The binder in this study covers a patch on a bacterial antibiotic biosynthesis monooxygenase where helices and loops meet β-strands. The patch mixes charged and polar side chains with glycines, alanines and larger hydrophobic residues. The binder is a helical miniprotein of 79 residues.

Target sequence: MNPTDIHVIIRYRAQPGQAETALRELAALVTVVRREERDCTGIIIVQRDEDPCDFTLLETWTSREAYAGPHLQTPHIQAFKARAGGFMAGAPEITYWREGCRV

Starting binder: GEEELTEEEEEEELREEFYRRARFLRDDKRPELKENPSERMREQYMAQLKALIREYFSDEEEYEEALEEHKEDLEEFLQ

Nothing here is measured: the structures are predictions, and every verdict on binding is inferred from them. Each variant is built from, and compared with, the best design so far, called the incumbent.

## Variant 1: R20Y

Q: The starting design has no reliable placement on the target, so Arg20, in its first helix, has no known partner. What does R20Y do?

A: The substitution is predicted to be damaging. With a ring in place of the positive charge, the placement remains uncertain, and no contact explains the decline.

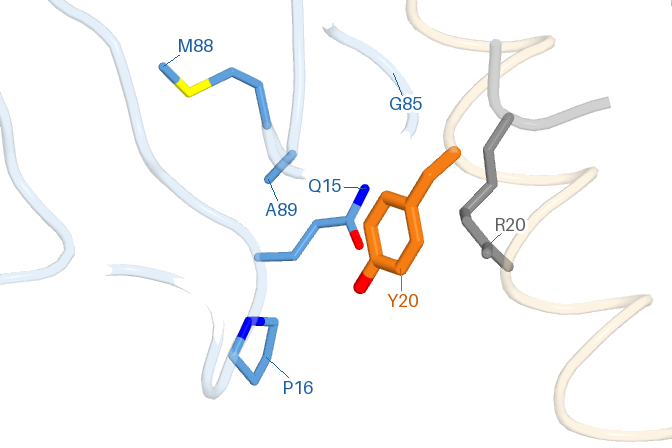
R20Y near target Gln15, Pro16 and Met88, with the old side chain gray, the new one orange and target residues blue. Dashes in these pictures mark polar contacts in a single prediction; the discussion ignores those that don't recur across predictions.

## Variant 2: F24Y

Q: Binder Phe24, a turn further along, also has no assignable contacts. How does F24Y, which adds a hydroxyl to its ring, fare?

A: This too is predicted to be damaging. The binder still lacks a settled position, which leaves the cause open.

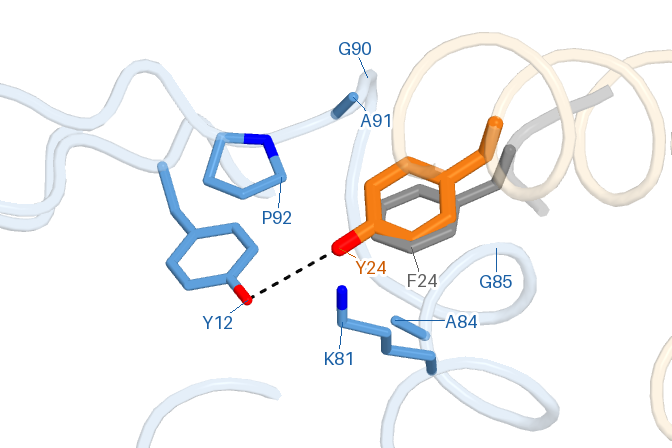
F24Y among target Tyr12, Lys81, Gly85 and Ala91.

## Variant 3: D27H

Q: D27H puts an imidazole in place of a first-helix carboxylate whose partners are unknown. Does it help?

A: It is predicted to be damaging, and the modelled complex is too uncertain to say why.

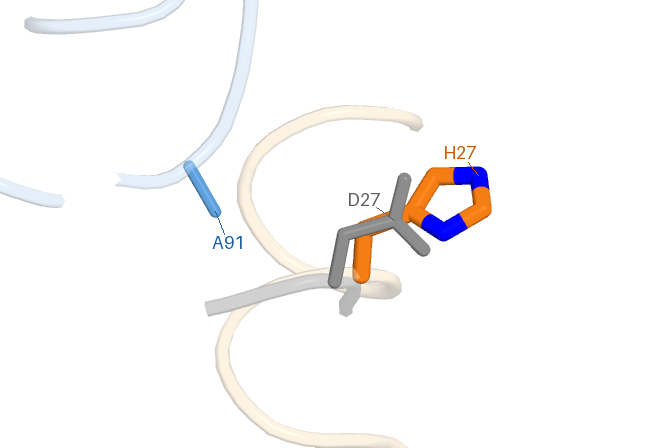
D27H beside target Ala91.

## Variant 4: D28W

Q: Binder Asp28 is next in the helix, likewise without defined contacts. What comes of the much bulkier D28W?

A: The predicted effect is damaging, so the starting design remains the incumbent. No dependable interface emerges to interpret.

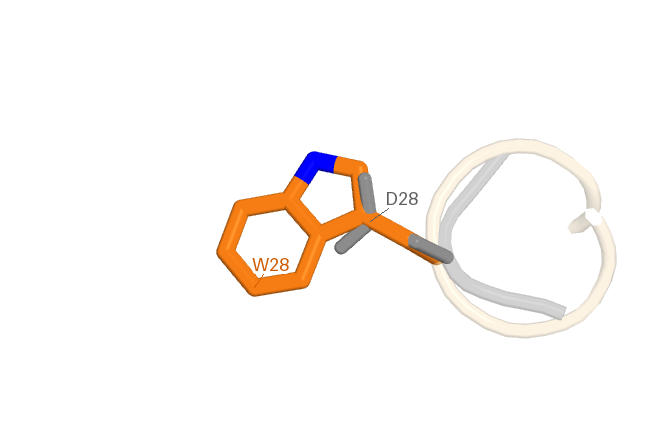
D28W, with the old binder laid onto the new pose and no target residue close enough to draw.

## Variant 5: E17L

Q: Binder Glu17, earlier in the same helix, has no established partner either. What happens when E17L makes it hydrophobic?

A: The change is predicted to be advantageous and is carried forward. The binder now has a defined position, in which Leu17 just grazes target Gly86. So light a touch hardly explains the gain, though shedding a charge from this very acidic helix may contribute.

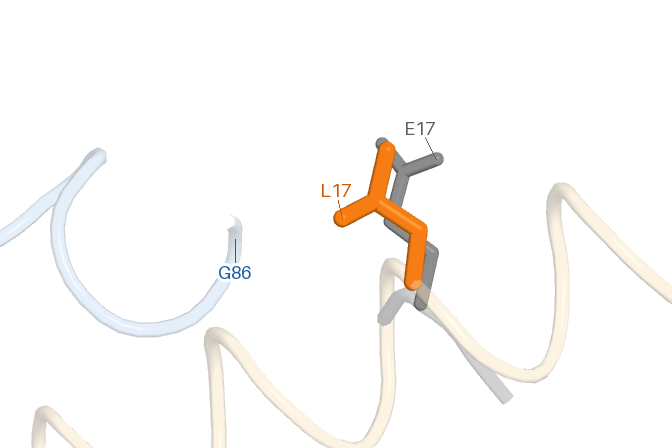
E17L beside target Gly86.

## Variant 6: R40N

Q: In the binder's second helix, Arg40 hydrogen-bonds to target Gln73. What follows from the shorter, neutral side chain of R40N?

A: It is predicted to be tolerated, with no real gain, so the incumbent keeps arginine. Asn40 makes no lasting contact with the target, which suggests that the lost bond matters little.

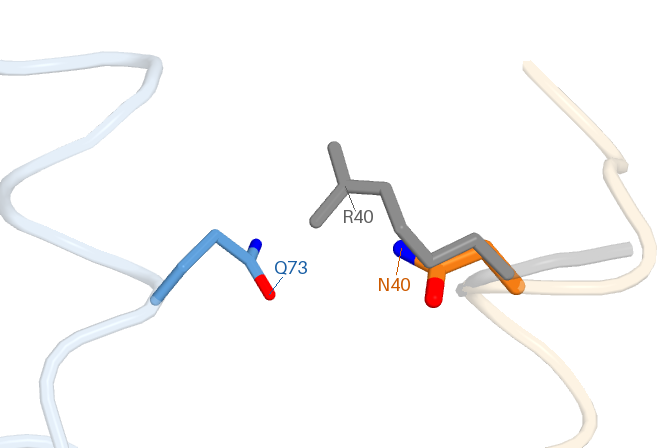
R40N beside target Gln73.

## Variant 7: P31Q and E32D

Q: Late in the first helix, binder Pro31 has no consistent partner and Glu32 only brushes target Leu72. How do P31Q and E32D fare together?

A: The pair is predicted to be advantageous, and both join the incumbent. Gln31 hydrogen-bonds to the backbone of target Pro92 and rests against Ile94, while Asp32 lies against target Leu72 and forms a salt bridge with Lys81. Elsewhere, binder Arg21 meets target Gly86, and binder Glu35 gains a salt bridge to target Arg64 and contact with Tyr96. Removing proline may relax the helix, and the shorter acid may fit better, but their shares cannot be separated.

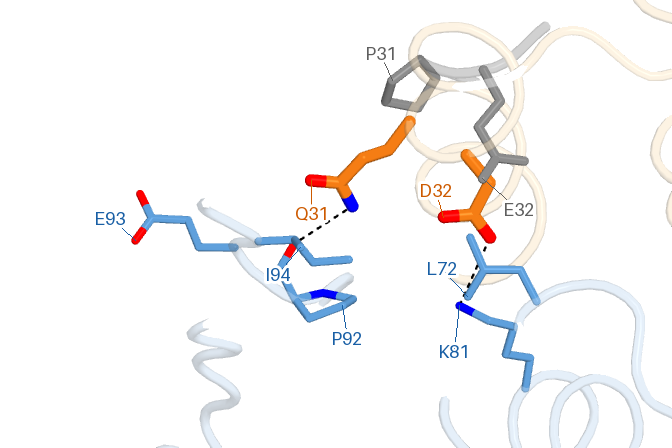
P31Q and E32D with target Leu72, Lys81, Pro92 and Ile94.

## Variant 8: F24L and D32W

Q: Binder Phe24 now nestles among target Tyr12, Ala84, Gly85, Met88, Gly90 and Ala91, and binder Asp32 engages Leu72 and Lys81. What do F24L and D32W do?

A: Together they are predicted to be severely damaging, and the binder loses its defined position. A well-surrounded ring and a salt-bridging acid disappear at once, so either loss could be responsible.

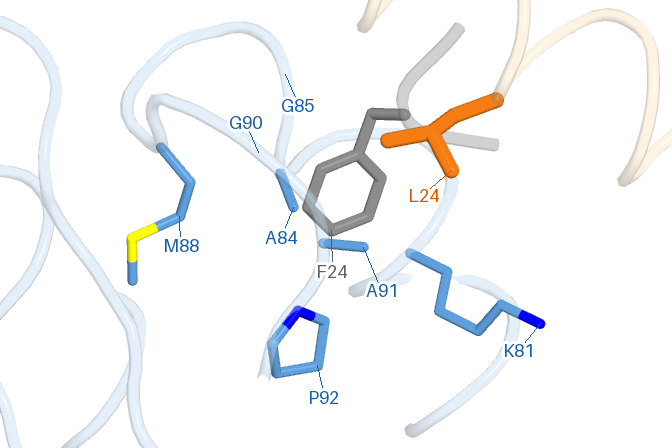
F24L near target Lys81, Ala84, Met88 and Pro92.

## Variant 9: F24L

Q: What if F24L comes alone, changing the residue that faces target Tyr12 and the Ala84 to Ala91 stretch while sparing binder Asp32?

A: The prediction is again severely damaging, with no trustworthy placement, so this substitution suffices. Leucine is hydrophobic, but its branched tip probably cannot cover a glycine- and alanine-rich surface as a flat ring does.

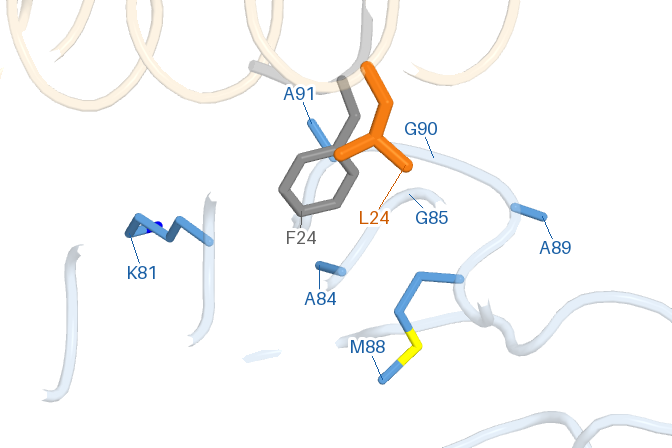
F24L near target Ala84, Gly85, Met88 and Gly90.

## Variant 10: F24L and Q48I

Q: Binder Gln48, in the second helix, hydrogen-bonds to the backbone of target Gln78. What results when Q48I accompanies F24L at the site around target Gly85?

A: This combination is also predicted to be severely damaging, and the binder's position is unresolved. Isoleucine does not make up for the missing ring, though its own effect remains unknown.

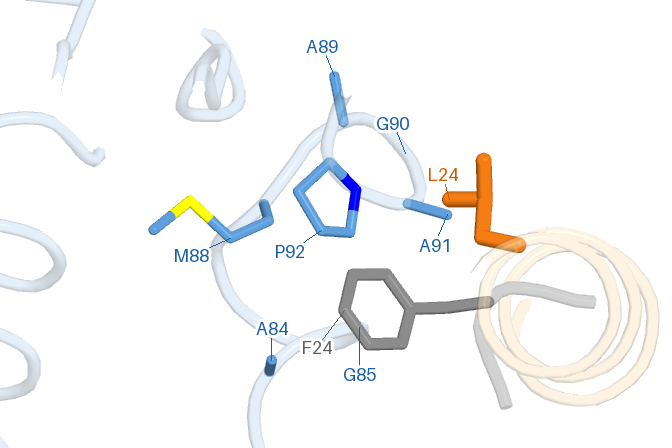
F24L, with the variant laid onto the earlier design's pose, near target Ala84, Gly85 and Met88.

## Variant 11: D28S

Q: Binder Asp28 lies against target Lys81 and forms a salt bridge with it. How does the small, neutral side chain of D28S compare?

A: Serine is predicted to be advantageous and is kept. It only skims target Lys81 and Ala91, and binder Arg20 and Arg21 lose their respective contacts with target Gln15 and Gly86. The contacts do not account for the gain. Perhaps, with binder Asp32 already paired to Lys81, a second carboxylate costs more to strip of water than it returns.

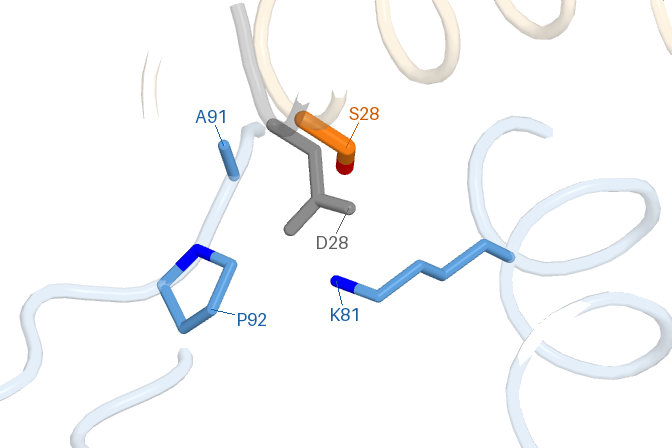
D28S with target Lys81, Ala91 and Pro92.

## Variant 12: F24M

Q: The incumbent's Phe24 touches target Tyr12, Lys81, Ala84, Gly85, Met88, Gly90 and Ala91. Can the flexible side chain of F24M do the same job?

A: Methionine is predicted to be severely damaging. It still reaches Ala84, Gly85, Met88 and Gly90 but gives up Tyr12, Lys81 and Ala91, suggesting that the site needs the breadth of a ring.

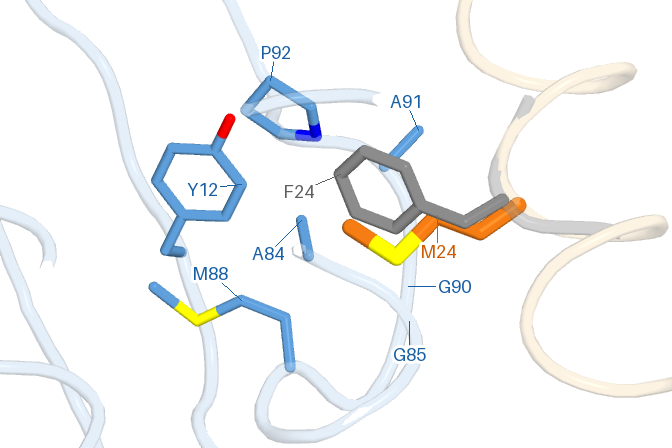
F24M among target Tyr12, Ala84, Met88 and Ala91.

## Variant 13: L25I and D32K

Q: Binder Leu25 leans on target Lys81 and Ala82, while binder Asp32 touches Leu72 and pairs with Lys81. What is the effect of L25I with D32K?

A: The predicted effect is severely damaging, and no credible docking remains. The new lysine plausibly repels target Lys81, but β-branched isoleucine could also disturb the helix, and neither is tried alone.

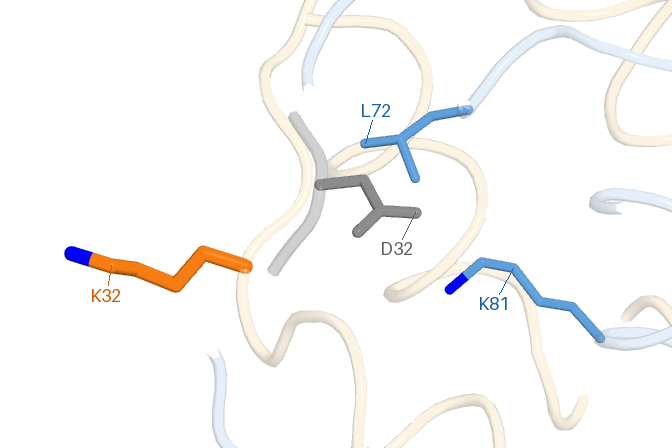
D32K, with the variant laid onto the earlier design's pose, near target Leu72 and Lys81.

## Variant 14: N36Q and Q48N

Q: In the binder's loop, Asn36 touches target Ala68 and hydrogen-bonds to its backbone, while binder Gln48 touches and bonds to target Gln78. What happens when N36Q lengthens one amide and Q48N shortens the other?

A: The exchange is predicted to be advantageous and gives a new incumbent. Gln36 stays against Ala68 without the hydrogen bond, and Asn48 bonds to both backbone and side chain of Gln78. Binder Tyr45 also meets Gln78, while binder Glu35 leaves Ala68. The double hold on Gln78 is a plausible cause, though the credit belongs to the pair.

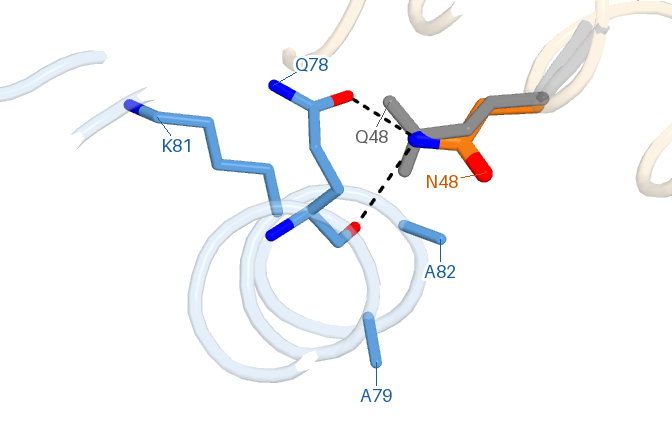
Q48N with target Gln78, Ala79, Lys81 and Ala82.

## Variant 15: K29T

Q: Lys29, in the binder's first helix, makes no persistent contact with the target. Does K29T matter?

A: It is predicted to be advantageous and is adopted. Thr29 hydrogen-bonds to target Lys81, although binder Leu25, Met41 and Tyr45 lose contact with target Ala82, Gln73 and Gln78, respectively. Offering Lys81 a hydroxyl in place of a like charge probably outweighs those losses.

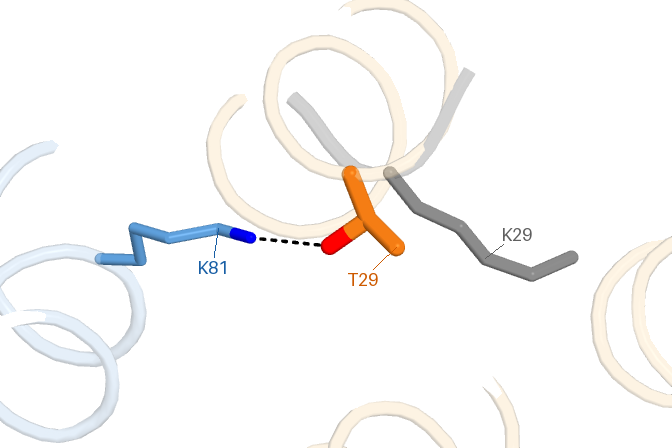
K29T beside target Lys81.

## Variant 16: F24Y

Q: Binder Phe24 now touches target Pro92 as well as its earlier partners. How does F24Y fare in this setting?

A: Here tyrosine is predicted to be tolerated, about level with the incumbent, so phenylalanine stays. Tyr24 keeps every partner except target Tyr12, presumably because the ring is preserved. Its poorer showing in the starting design suggests that the hydroxyl's effect depends on context.

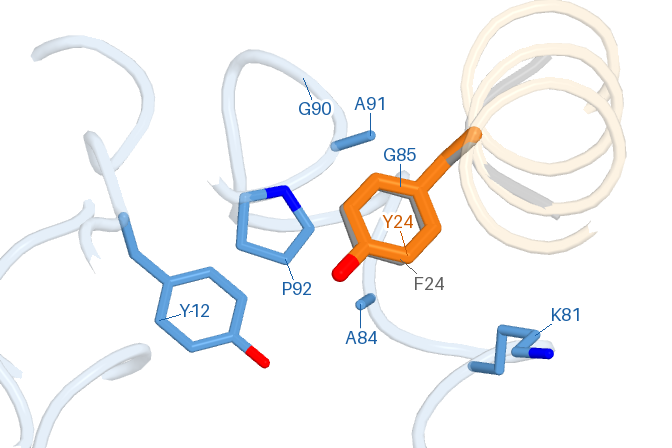
F24Y among target Tyr12, Lys81, Gly85 and Pro92.

## What the target favors

The best design is variant 15, which carries E17L, D28S, K29T, P31Q, E32D, N36Q and Q48N. It is predicted to be far better than the start, and its interface is modelled with confidence.

Final binder: GEEELTEEEEEEELRELFYRRARFLRDSTRQDLKEQPSERMREQYMANLKALIREYFSDEEEYEEALEEHKEDLEEFLQ

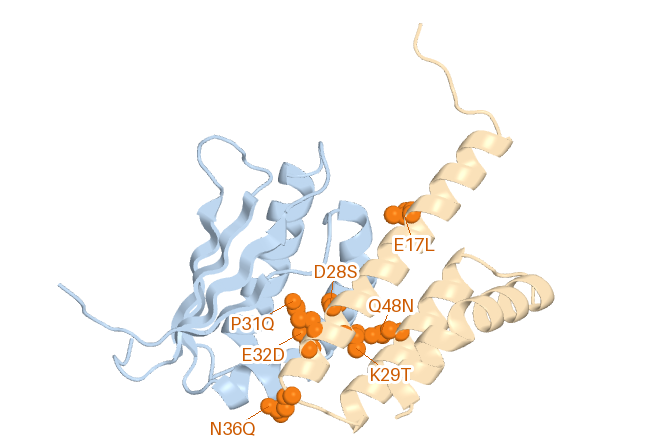
The final complex, with the target pale blue, the binder pale orange and side chains that differ from the start as orange spheres.

The predictions favor an aromatic ring at binder position 24, spread across target Tyr12 and the small residues around Gly85 and Gly90. Around target Lys81, they favor an acid at binder position 32, threonine at 29 and a small neutral residue at 28, with Leu25 alongside. Leucine is preferred to glutamate at 17.

Polar side chains supply much of the remaining modelled interface. Binder Arg21 and Gln31 bond to the target backbone at Ala82 and Pro92, and binder Glu35 pairs with target Arg64. From the binder's loop and second helix, Ser38 and Gln44 bond to target Gln73, and Asn48 to target Gln78.

The predictions argue most clearly against leucine or methionine at binder position 24. They also disfavor positive charge near target Lys81 and bulk at binder position 32, although the evidence at 32 comes only from paired substitutions.